Substitutions in a minibinder directed at a CopC domain-containing protein

The site on this CopC domain-containing protein posed a mixed chemical problem: exposed nonpolar side chains lay among acidic and basic ones, along strands and loops whose backbone offered hydrogen-bonding partners. All structures and binding outcomes described here were computed, not measured.

Target sequence: MRKLFSLVLFSTLSLSSAHTAVTSITPGPKTPVTAPRNVLISFSEPIELRFSTFRVMAVPAGKTLEDAAHVALALKADASELVNTALKAQGMAARLTLPLKPGLKAGTYVIAWKMLSEDGHPVTGQSVFHVK

Starting binder, 94 residues: EEEDTFEFEFDGEDGVLVFPSNGNKIFPMRRDSGIYLYFDKKKKKVELKYKGKTYDLTLREYKQHENSSDEEYNQLVAEDEDGDRFQIYFFDDQ

Predicted structure:
Amino acid sequence: MRKLFSLVLFSTLSLSSAHTAVTSITPGPKTPVTAPRNVLISFSEPIELRFSTFRVMAVPAGKTLEDAAHVALALKADASELVNTALKAQGMAARLTLPLKPGLKAGTYVIAWKMLSEDGHPVTGQSVFHVK
Amino acid sequence: EEEDTFEFEFDGEDGVLVFPSNGNKIFPMRRDSGIYLYFDKKKKKVELKYKGKTYDLTLREYKQHENSSDEEYNQLVAEDEDGDRFQIYFFDDQ
């Protein structure tokens, strides 16, 4: 009789998903959109909105998406480069609607975020959309 | 003169998140009443009262962030020599 079967049960410890992820974003990266008014973001688990940052700005010429995301997150909240406006929602949320300024020009835009995983580490990321 | 010491008392309201760790074990965040936070930026000293225990810690990191509601919040990282480490996010007008 092999004892290895009881040891396989310990592999469930490696399945601990201690990270939070964005699971969907609209607008997505593939299809250009006209005059978007918001970004819809869903998460793998509810996040604490008051300790999170979500920002959108046009990608400057010559910058990579990652660099543009860094810039967006480093700007002051009232910086004119930011095309998102303030969230009104607070508390825990598994999805959010991030409002955008009206009249976005045609171009490439970064969506950048900083949010807390369930273990308190910041999780950053970015996505892209195109306005036609 | 710059302010070097800060003191906060959180009564279980929204305004603080505490993420304790011990070695490689990380515990889920909880909001509890009676959270007390004192720290001295210059001396790098932190006192945390959390879940009925007092922790005397060394300040490792203190910085500010802006959330998506145009509010500034603080990040504080502190630890002791016994392996107790805390990552604390809070609003400073509590």
């Amino acid at each position: 009789m092999r004892k290895l079967f009881s040891l396989v049960l310990f592999s469930t410890l490696s399945l601990s998903s201690a990270h939070t992820a964005v699971t969907s974003i609209t607008p997505g990266p593939k299809t250009p959109v006209t005059a978007p008014r918001n970004v819809l973001i869903s998460f793998s688990e509810p996040i604490e909105l008051r300790f999170s940052t979500f920002r959108v700005m046009a990608v400057p010429a010559g910058k990579t998406l990652e660099d543009a995301a860094h810039v967006a997150l480093a700007l002051k909240a009232d910086a004119s480069e930011l095309v998102n406006t303030a969230l009104k929602a607070q508390g825990m949320a598994a999805r959010l609607t991030l409002p955008l300024k009206p009249g976005l020009k045609a171009g490439t835009y970064v969506i950048a975020w900083k949010m807390l995983s369930e273990d308190g580490h910041p999780v950053t990321g970015q996505s892209v959309f195109h306005v036609k | 003169e710059e302010e070097d010491t800060f003191e906060f008392e959180f009564d279980g309201e929204d305004g603080v998140l505490v993420f304790p760790s011990n070695g490689n074990k990380i515990f889920p965040m909880r909001r509890d009443s009676g959270i007390y936070l004192y720290f001295d930026k210059k001396k790098k000293k932190v006192e945390l009262k959390y879940k009925g225990k007092t922790y005397d810690l060394t300040l490792r990191e203190y910085k500010q962030h802006e959330n998506s509601s145009d509010e500034e919040y603080n990040q504080l990282v502190a630890e002791d020599e016994d392996g107790d480490r805390f990552q604390i996010y809070f609003f400073d007008d509590q």

Each mutant was compared with the parent sequence, meaning the best design up to that point. Residues belong to the binder unless labelled as the target's.

Mutant 1. Once p.Tyr73Met/p.Phe91Asp was introduced, predicted binding became much weaker. Tyr73, on strand 6, had lain against target Phe51 and hydrogen-bonded to its backbone, while loop residue Phe91 had rested on target Arg50 and Phe51. No reliable complex emerged, possibly because both rings around target Phe51 were gone.

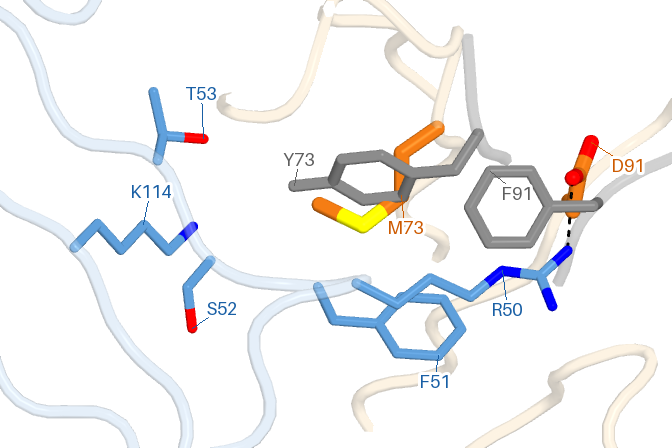
Substitutions p.Tyr73Met/p.Phe91Asp near target Arg50 and Phe51, with old side chains gray, new ones orange and target residues blue. Dashes in these pictures mark polar contacts in a single prediction; the text follows the consensus of the predictions, so the two can differ.

Mutant 2. Swapped into the parent sequence, p.Tyr73Ser/p.Gln75Gly severely impaired predicted binding. Again, no dependable placement was found. Serine retained a hydroxyl but lacked the ring and reach of Tyr73. Gln75 had only grazed target Pro122, although glycine could have destabilized its strand.

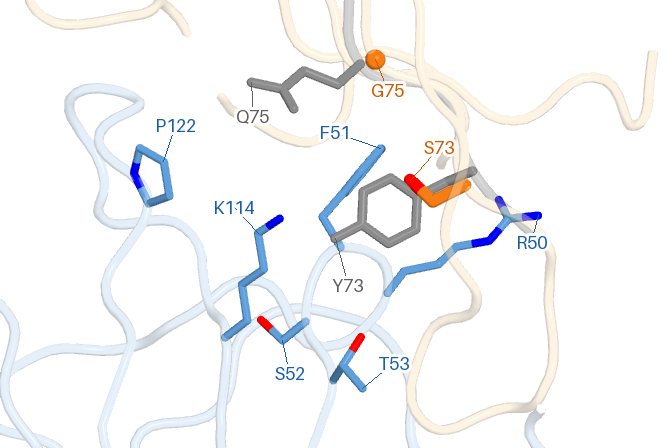
Substitutions p.Tyr73Ser/p.Gln75Gly with target Phe51 and Pro122.

Mutant 3. For the p.Ile26Arg/p.Glu71Pro variant, the interface was predicted to bind far worse. Loop residue Ile26 had leaned on target Asp119, which arginine merely brushed. Proline removed the salt bridge between Glu71 and target Arg50 and may have distorted strand 6. The binder shifted, and Glu66 lost its bonds to target Thr53, Arg55 and Ala77.

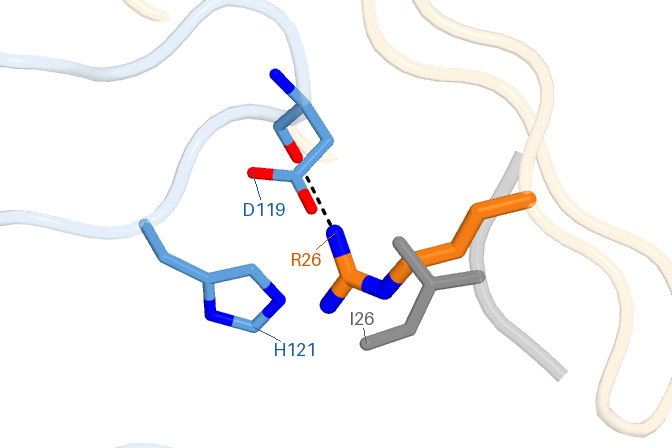
Substitution p.Ile26Arg with target Asp119 and His121.

Mutant 4. With p.Val16Glu/p.Gln75Arg, the design became a much weaker binder in the model. Val16 and Gln75 had made only glancing contact with target Phe51 and Pro122, respectively, so their contacts did not explain why no credible complex formed.

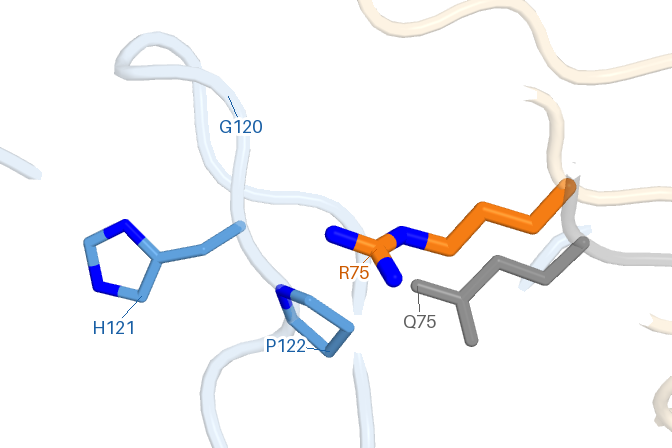
Substitution p.Gln75Arg with target Gly120, His121 and Pro122.

Mutant 5. Placed in the parent sequence, p.Phe19Tyr/p.Glu66Tyr boosted predicted binding. Tyr19, on strand 2, still covered target Leu116, Asp119 and Gly120, though no longer Glu118. Tyr66, on strand 5, kept the main-chain hydrogen bond to target Thr53 but gave up the bonds to target Arg55 and Ala77. Asp70 took over the salt bridge to target Arg55, a rearrangement that may have helped. Both substitutions were carried forward.

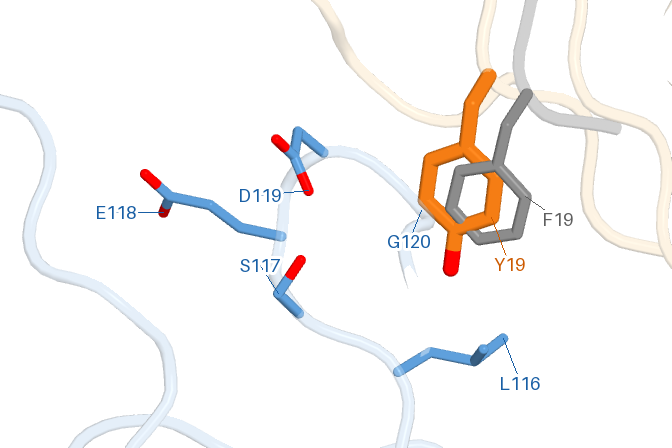
Substitution p.Phe19Tyr with target Leu116, Asp119 and Gly120.

Mutant 6. The p.His65Asp/p.Phe91Leu interface was predicted to bind worse. Asp65, on strand 5, replaced a hydrogen bond to target Lys114 with a salt bridge, and Leu91 still contacted target Arg50 and Phe51. However, the binder moved and Asp70 lost target Arg55, which may have offset the new charge pair.

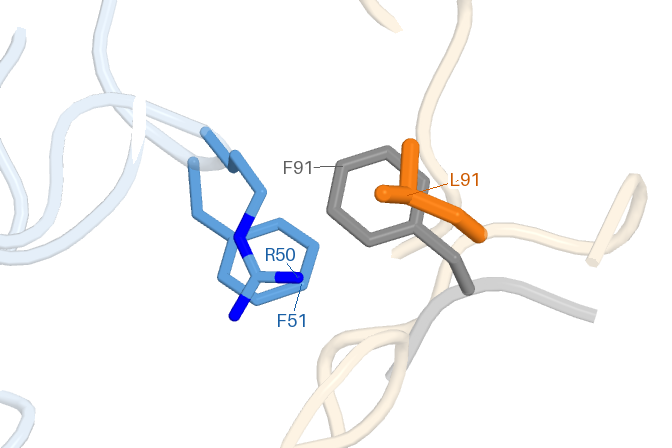
Substitution p.Phe91Leu with target Arg50 and Phe51.

Mutant 7. Once p.Asn67Gln/p.Tyr73Gln was introduced, modelled binding became much weaker. Asn67, on strand 5, had hydrogen-bonded to the backbone of target Arg50; the longer glutamine did not. Gln73 touched target Phe51 without bonding to its backbone, and the binder was displaced. Hydrogen-bonding capacity alone appeared insufficient without the original geometry.

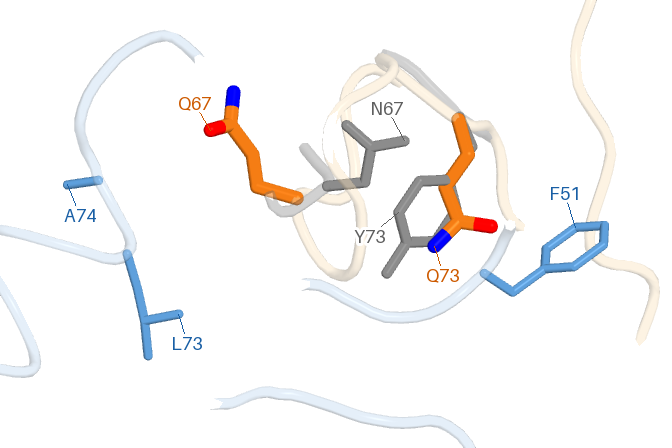
Substitutions p.Asn67Gln/p.Tyr73Gln with target Phe51, Leu73 and Ala74, the old binder overlaid on the new pose.

Mutant 8. In the parent sequence, p.Asp14Glu/p.His65Asn sharply impaired predicted binding. Loop residue Glu14 preserved a main-chain bond to target Arg50, but Asn65 lost the hydrogen bond to target Lys114. The binder shifted, separating Asp70 from target Arg55 and bringing Lys63 near target Lys114, where like charges may have repelled.

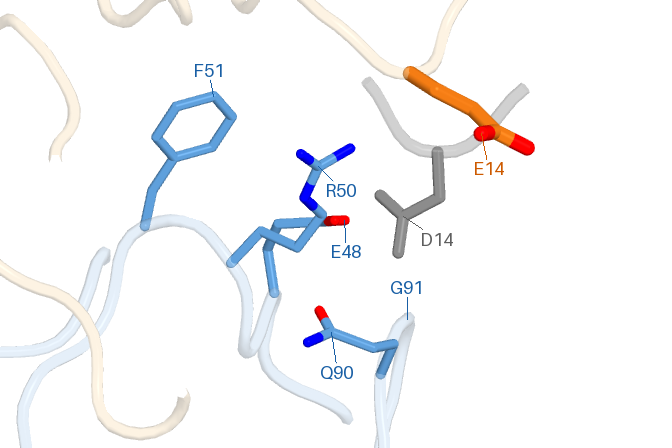
Substitution p.Asp14Glu with target Glu48, Arg50 and Phe51.

Mutant 9. For the p.Tyr19Phe/p.Phe90Leu variant, predicted binding was about the same. Phe19 covered the same patch and regained target Glu118, while position 90 stayed marginal to target Phe51. The Tyr19 hydroxyl thus seemed dispensable, pointing tentatively to Tyr66 as the source of the gain in mutant 5. Neither substitution was retained.

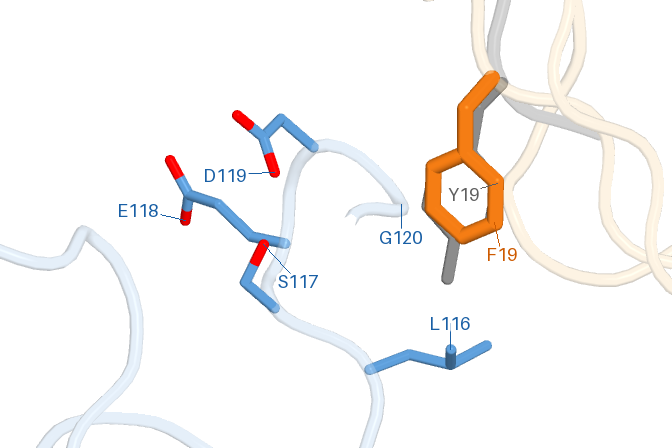
Substitution p.Tyr19Phe with target Leu116, Glu118, Asp119 and Gly120.

Mutant 10. With p.Ser69Glu/p.Gln87Arg, the design became a tighter binder in the model. Loop residue Glu69 kept the hydrogen bond to the backbone of target Leu87 and added contact with target Ala86. On strand 7, Gln87 had only skimmed target His121, whereas the longer arginine lay against it and formed a hydrogen bond. Ser68 also gained a main-chain bond to target Arg55. Either substitution could have contributed, and both entered the parent sequence.

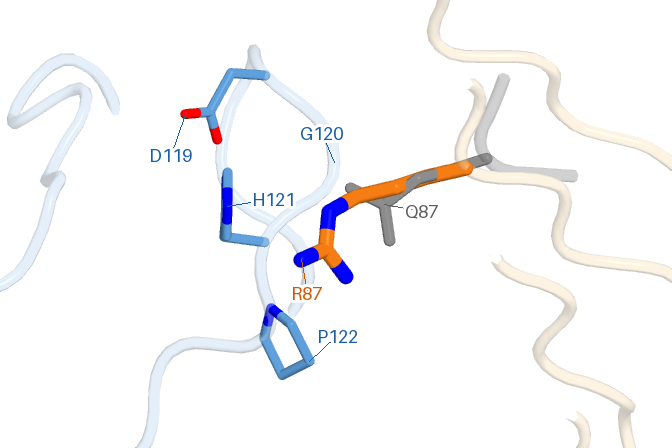
Substitution p.Gln87Arg with target Asp119, Gly120 and His121.

Mutant 11. Swapped into the parent sequence, p.Ser68Pro/p.Tyr73Phe greatly impaired predicted binding. Loop residue Ser68 had hydrogen-bonded to target Ser52, Phe54 and Arg55; proline, lacking both a hydroxyl and a backbone NH, made no lasting contact. Phe73 stayed against target Phe51 but could not bond to its backbone. The binder moved, detaching His65 from target Lys114.

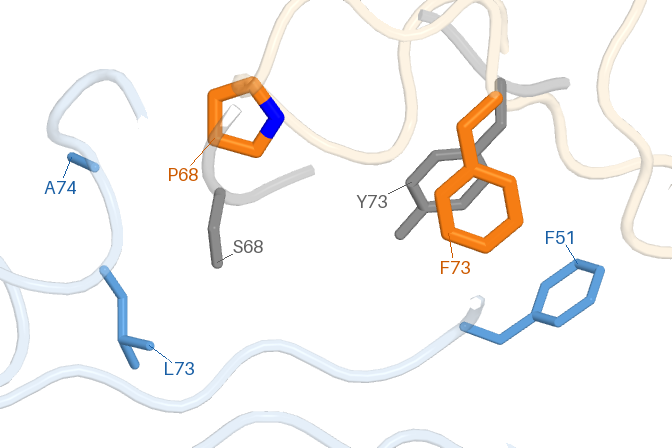
Substitutions p.Ser68Pro/p.Tyr73Phe with target Phe51, Leu73 and Ala74, the old binder overlaid on the new pose.

Mutant 12. The p.His65Leu/p.Ser68Pro interface was expected to bind worse. Leu65 touched target Lys114 but could not hydrogen-bond through its side chain. In a shifted complex, Pro68 settled against target Leu87 and Ala89, with a main-chain bond to the former. These contacts apparently did not replace the polar ones lost.

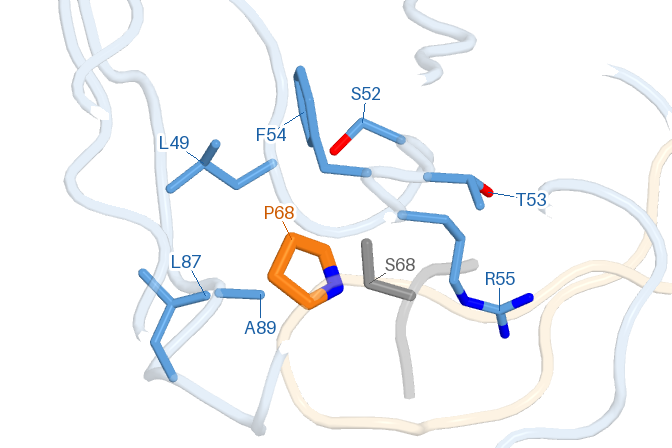
Substitution p.Ser68Pro with target Ser52, Phe54, Leu87 and Ala89.

Mutant 13. Once p.Tyr66Met/p.Arg87Lys was introduced, predicted binding became weaker. Met66 maintained the main-chain bond to target Thr53. Lys87 kept the positive charge but left target His121 for Gly120, suggesting that the flat guanidinium group suited the histidine, although a cost from losing Tyr66 could not be excluded.

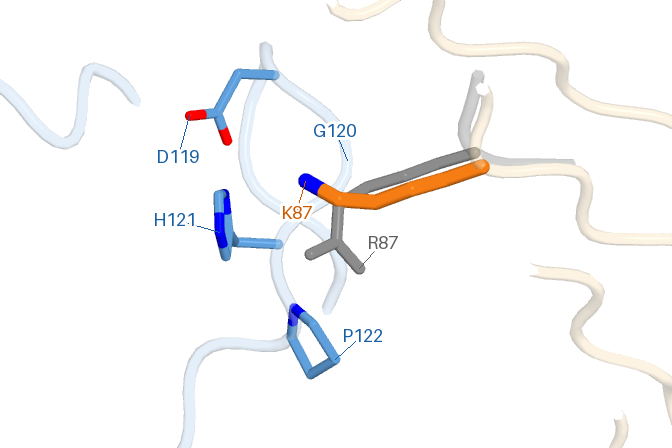
Substitution p.Arg87Lys with target Gly120 and His121.

Mutant 14. Placed in the parent sequence, p.Arg31Leu/p.Asn67Gln severely impaired modelled binding. No trustworthy complex was obtained. Loop residue Arg31 had lacked persistent target contact in this parent, whereas Asn67 had rested on target Arg50 and bonded to its backbone. As in mutant 7, glutamine may have been too long.

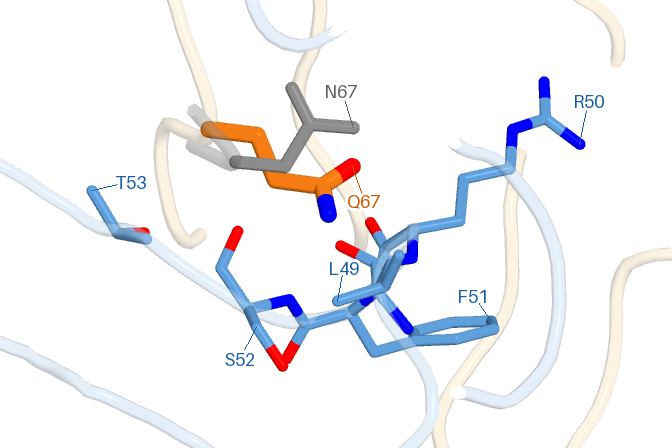
Substitution p.Asn67Gln with target Arg50, Phe51 and Ser52, the variant overlaid on the earlier design's pose.

Mutant 15. For the p.Tyr19Arg/p.Ser68Ala variant, the interface was predicted to bind far worse. Arg19 abandoned target Glu118, Asp119 and Gly120 despite its complementary charge. Ala68 kept a main-chain bond to target Ser52 and met target Thr53, but lost the hydroxyl-mediated bonds. Leu17 also disengaged from target Glu48 and Phe51. Either substitution could have been responsible.

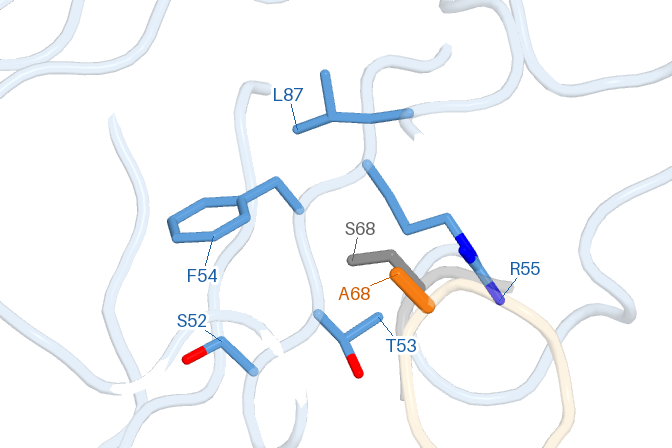
Substitution p.Ser68Ala with target Ser52, Thr53 and Phe54.

Mutant 16. With p.Tyr73Phe/p.Phe91Asn, the design became a weaker binder in the model. Phe73 again retained ring contact with target Phe51 without the hydrogen bond. The smaller, polar Asn91 scarcely reached target Arg50 and Phe51, and Glu71 lost its salt bridge to target Arg50. Together, these changes probably loosened the fit around both target residues.

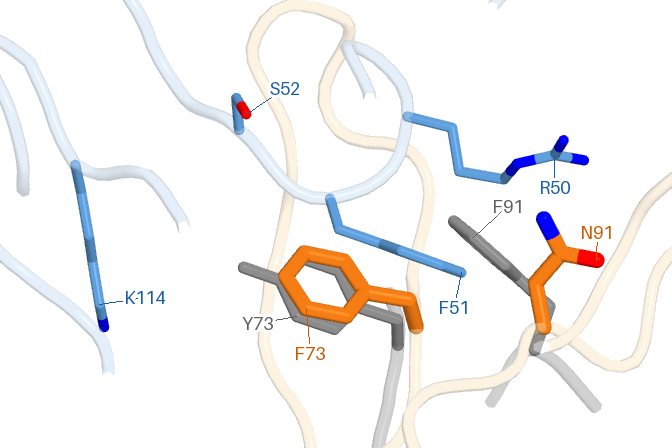
Substitutions p.Tyr73Phe/p.Phe91Asn with target Arg50 and Phe51.

Mutant 17. Swapped into the parent sequence, p.Arg31His/p.Asn67Asp sharply impaired predicted binding. Neither residue at position 31 held a target contact. Asp67 matched asparagine in size but lost the bond to the backbone of target Arg50. Together with the glutamine mutants, this suggested a need for a short side chain able to donate a hydrogen bond.

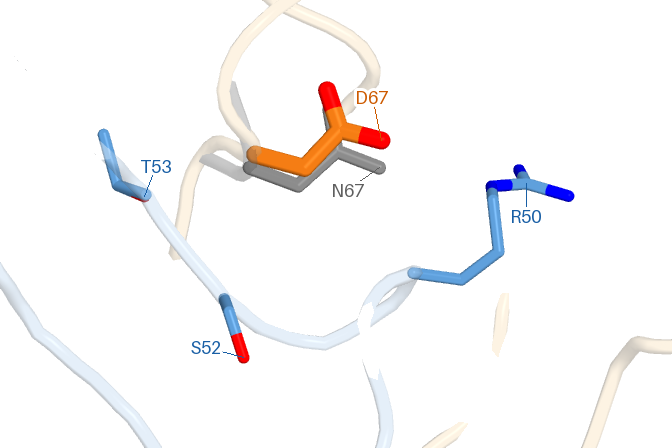
Substitution p.Asn67Asp with target Arg50, Ser52 and Thr53.

The best design overall was mutant 10, carrying p.Phe19Tyr/p.Glu66Tyr/p.Ser69Glu/p.Gln87Arg. It was predicted to bind far better than the starting binder, with a confidently modelled interface.

Final sequence: EEEDTFEFEFDGEDGVLVYPSNGNKIFPMRRDSGIYLYFDKKKKKVELKYKGKTYDLTLREYKQHYNSEDEEYNQLVAEDEDGDRFRIYFFDDQ

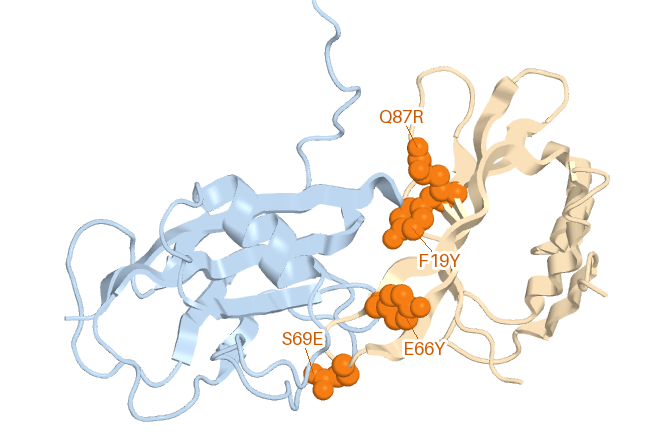
The final complex, with the target pale blue, the binder pale orange and side chains differing from the start as orange spheres.

Because substitutions were tested in pairs, preferences at single positions remained inferences. The predictions favored surrounding target Phe51 with nonpolar surface from Leu17, Tyr73, Tyr89 and Phe91, with the Tyr73 hydroxyl bonded to the target backbone. They also favored short hydrogen-bond donors, Asn67 and Ser68, along the backbone from target Arg50 to Phe54, and His65 beside target Lys114. Acidic Asp70 and Glu71 paired with target Arg55 and Arg50. Around this core, the preferred residues were either phenylalanine or tyrosine at position 19, tyrosine at 66, glutamate at 69, and arginine at 87 against target His121.

The predictions argued against replacing Tyr73, Phe91, His65, Asn67 or Ser68, even with close relatives, and against proline at 68 or 71. Charges that merely complemented nearby target residues, as Arg19, Arg26 and Asp65 did, were also disfavored in the pairs tested.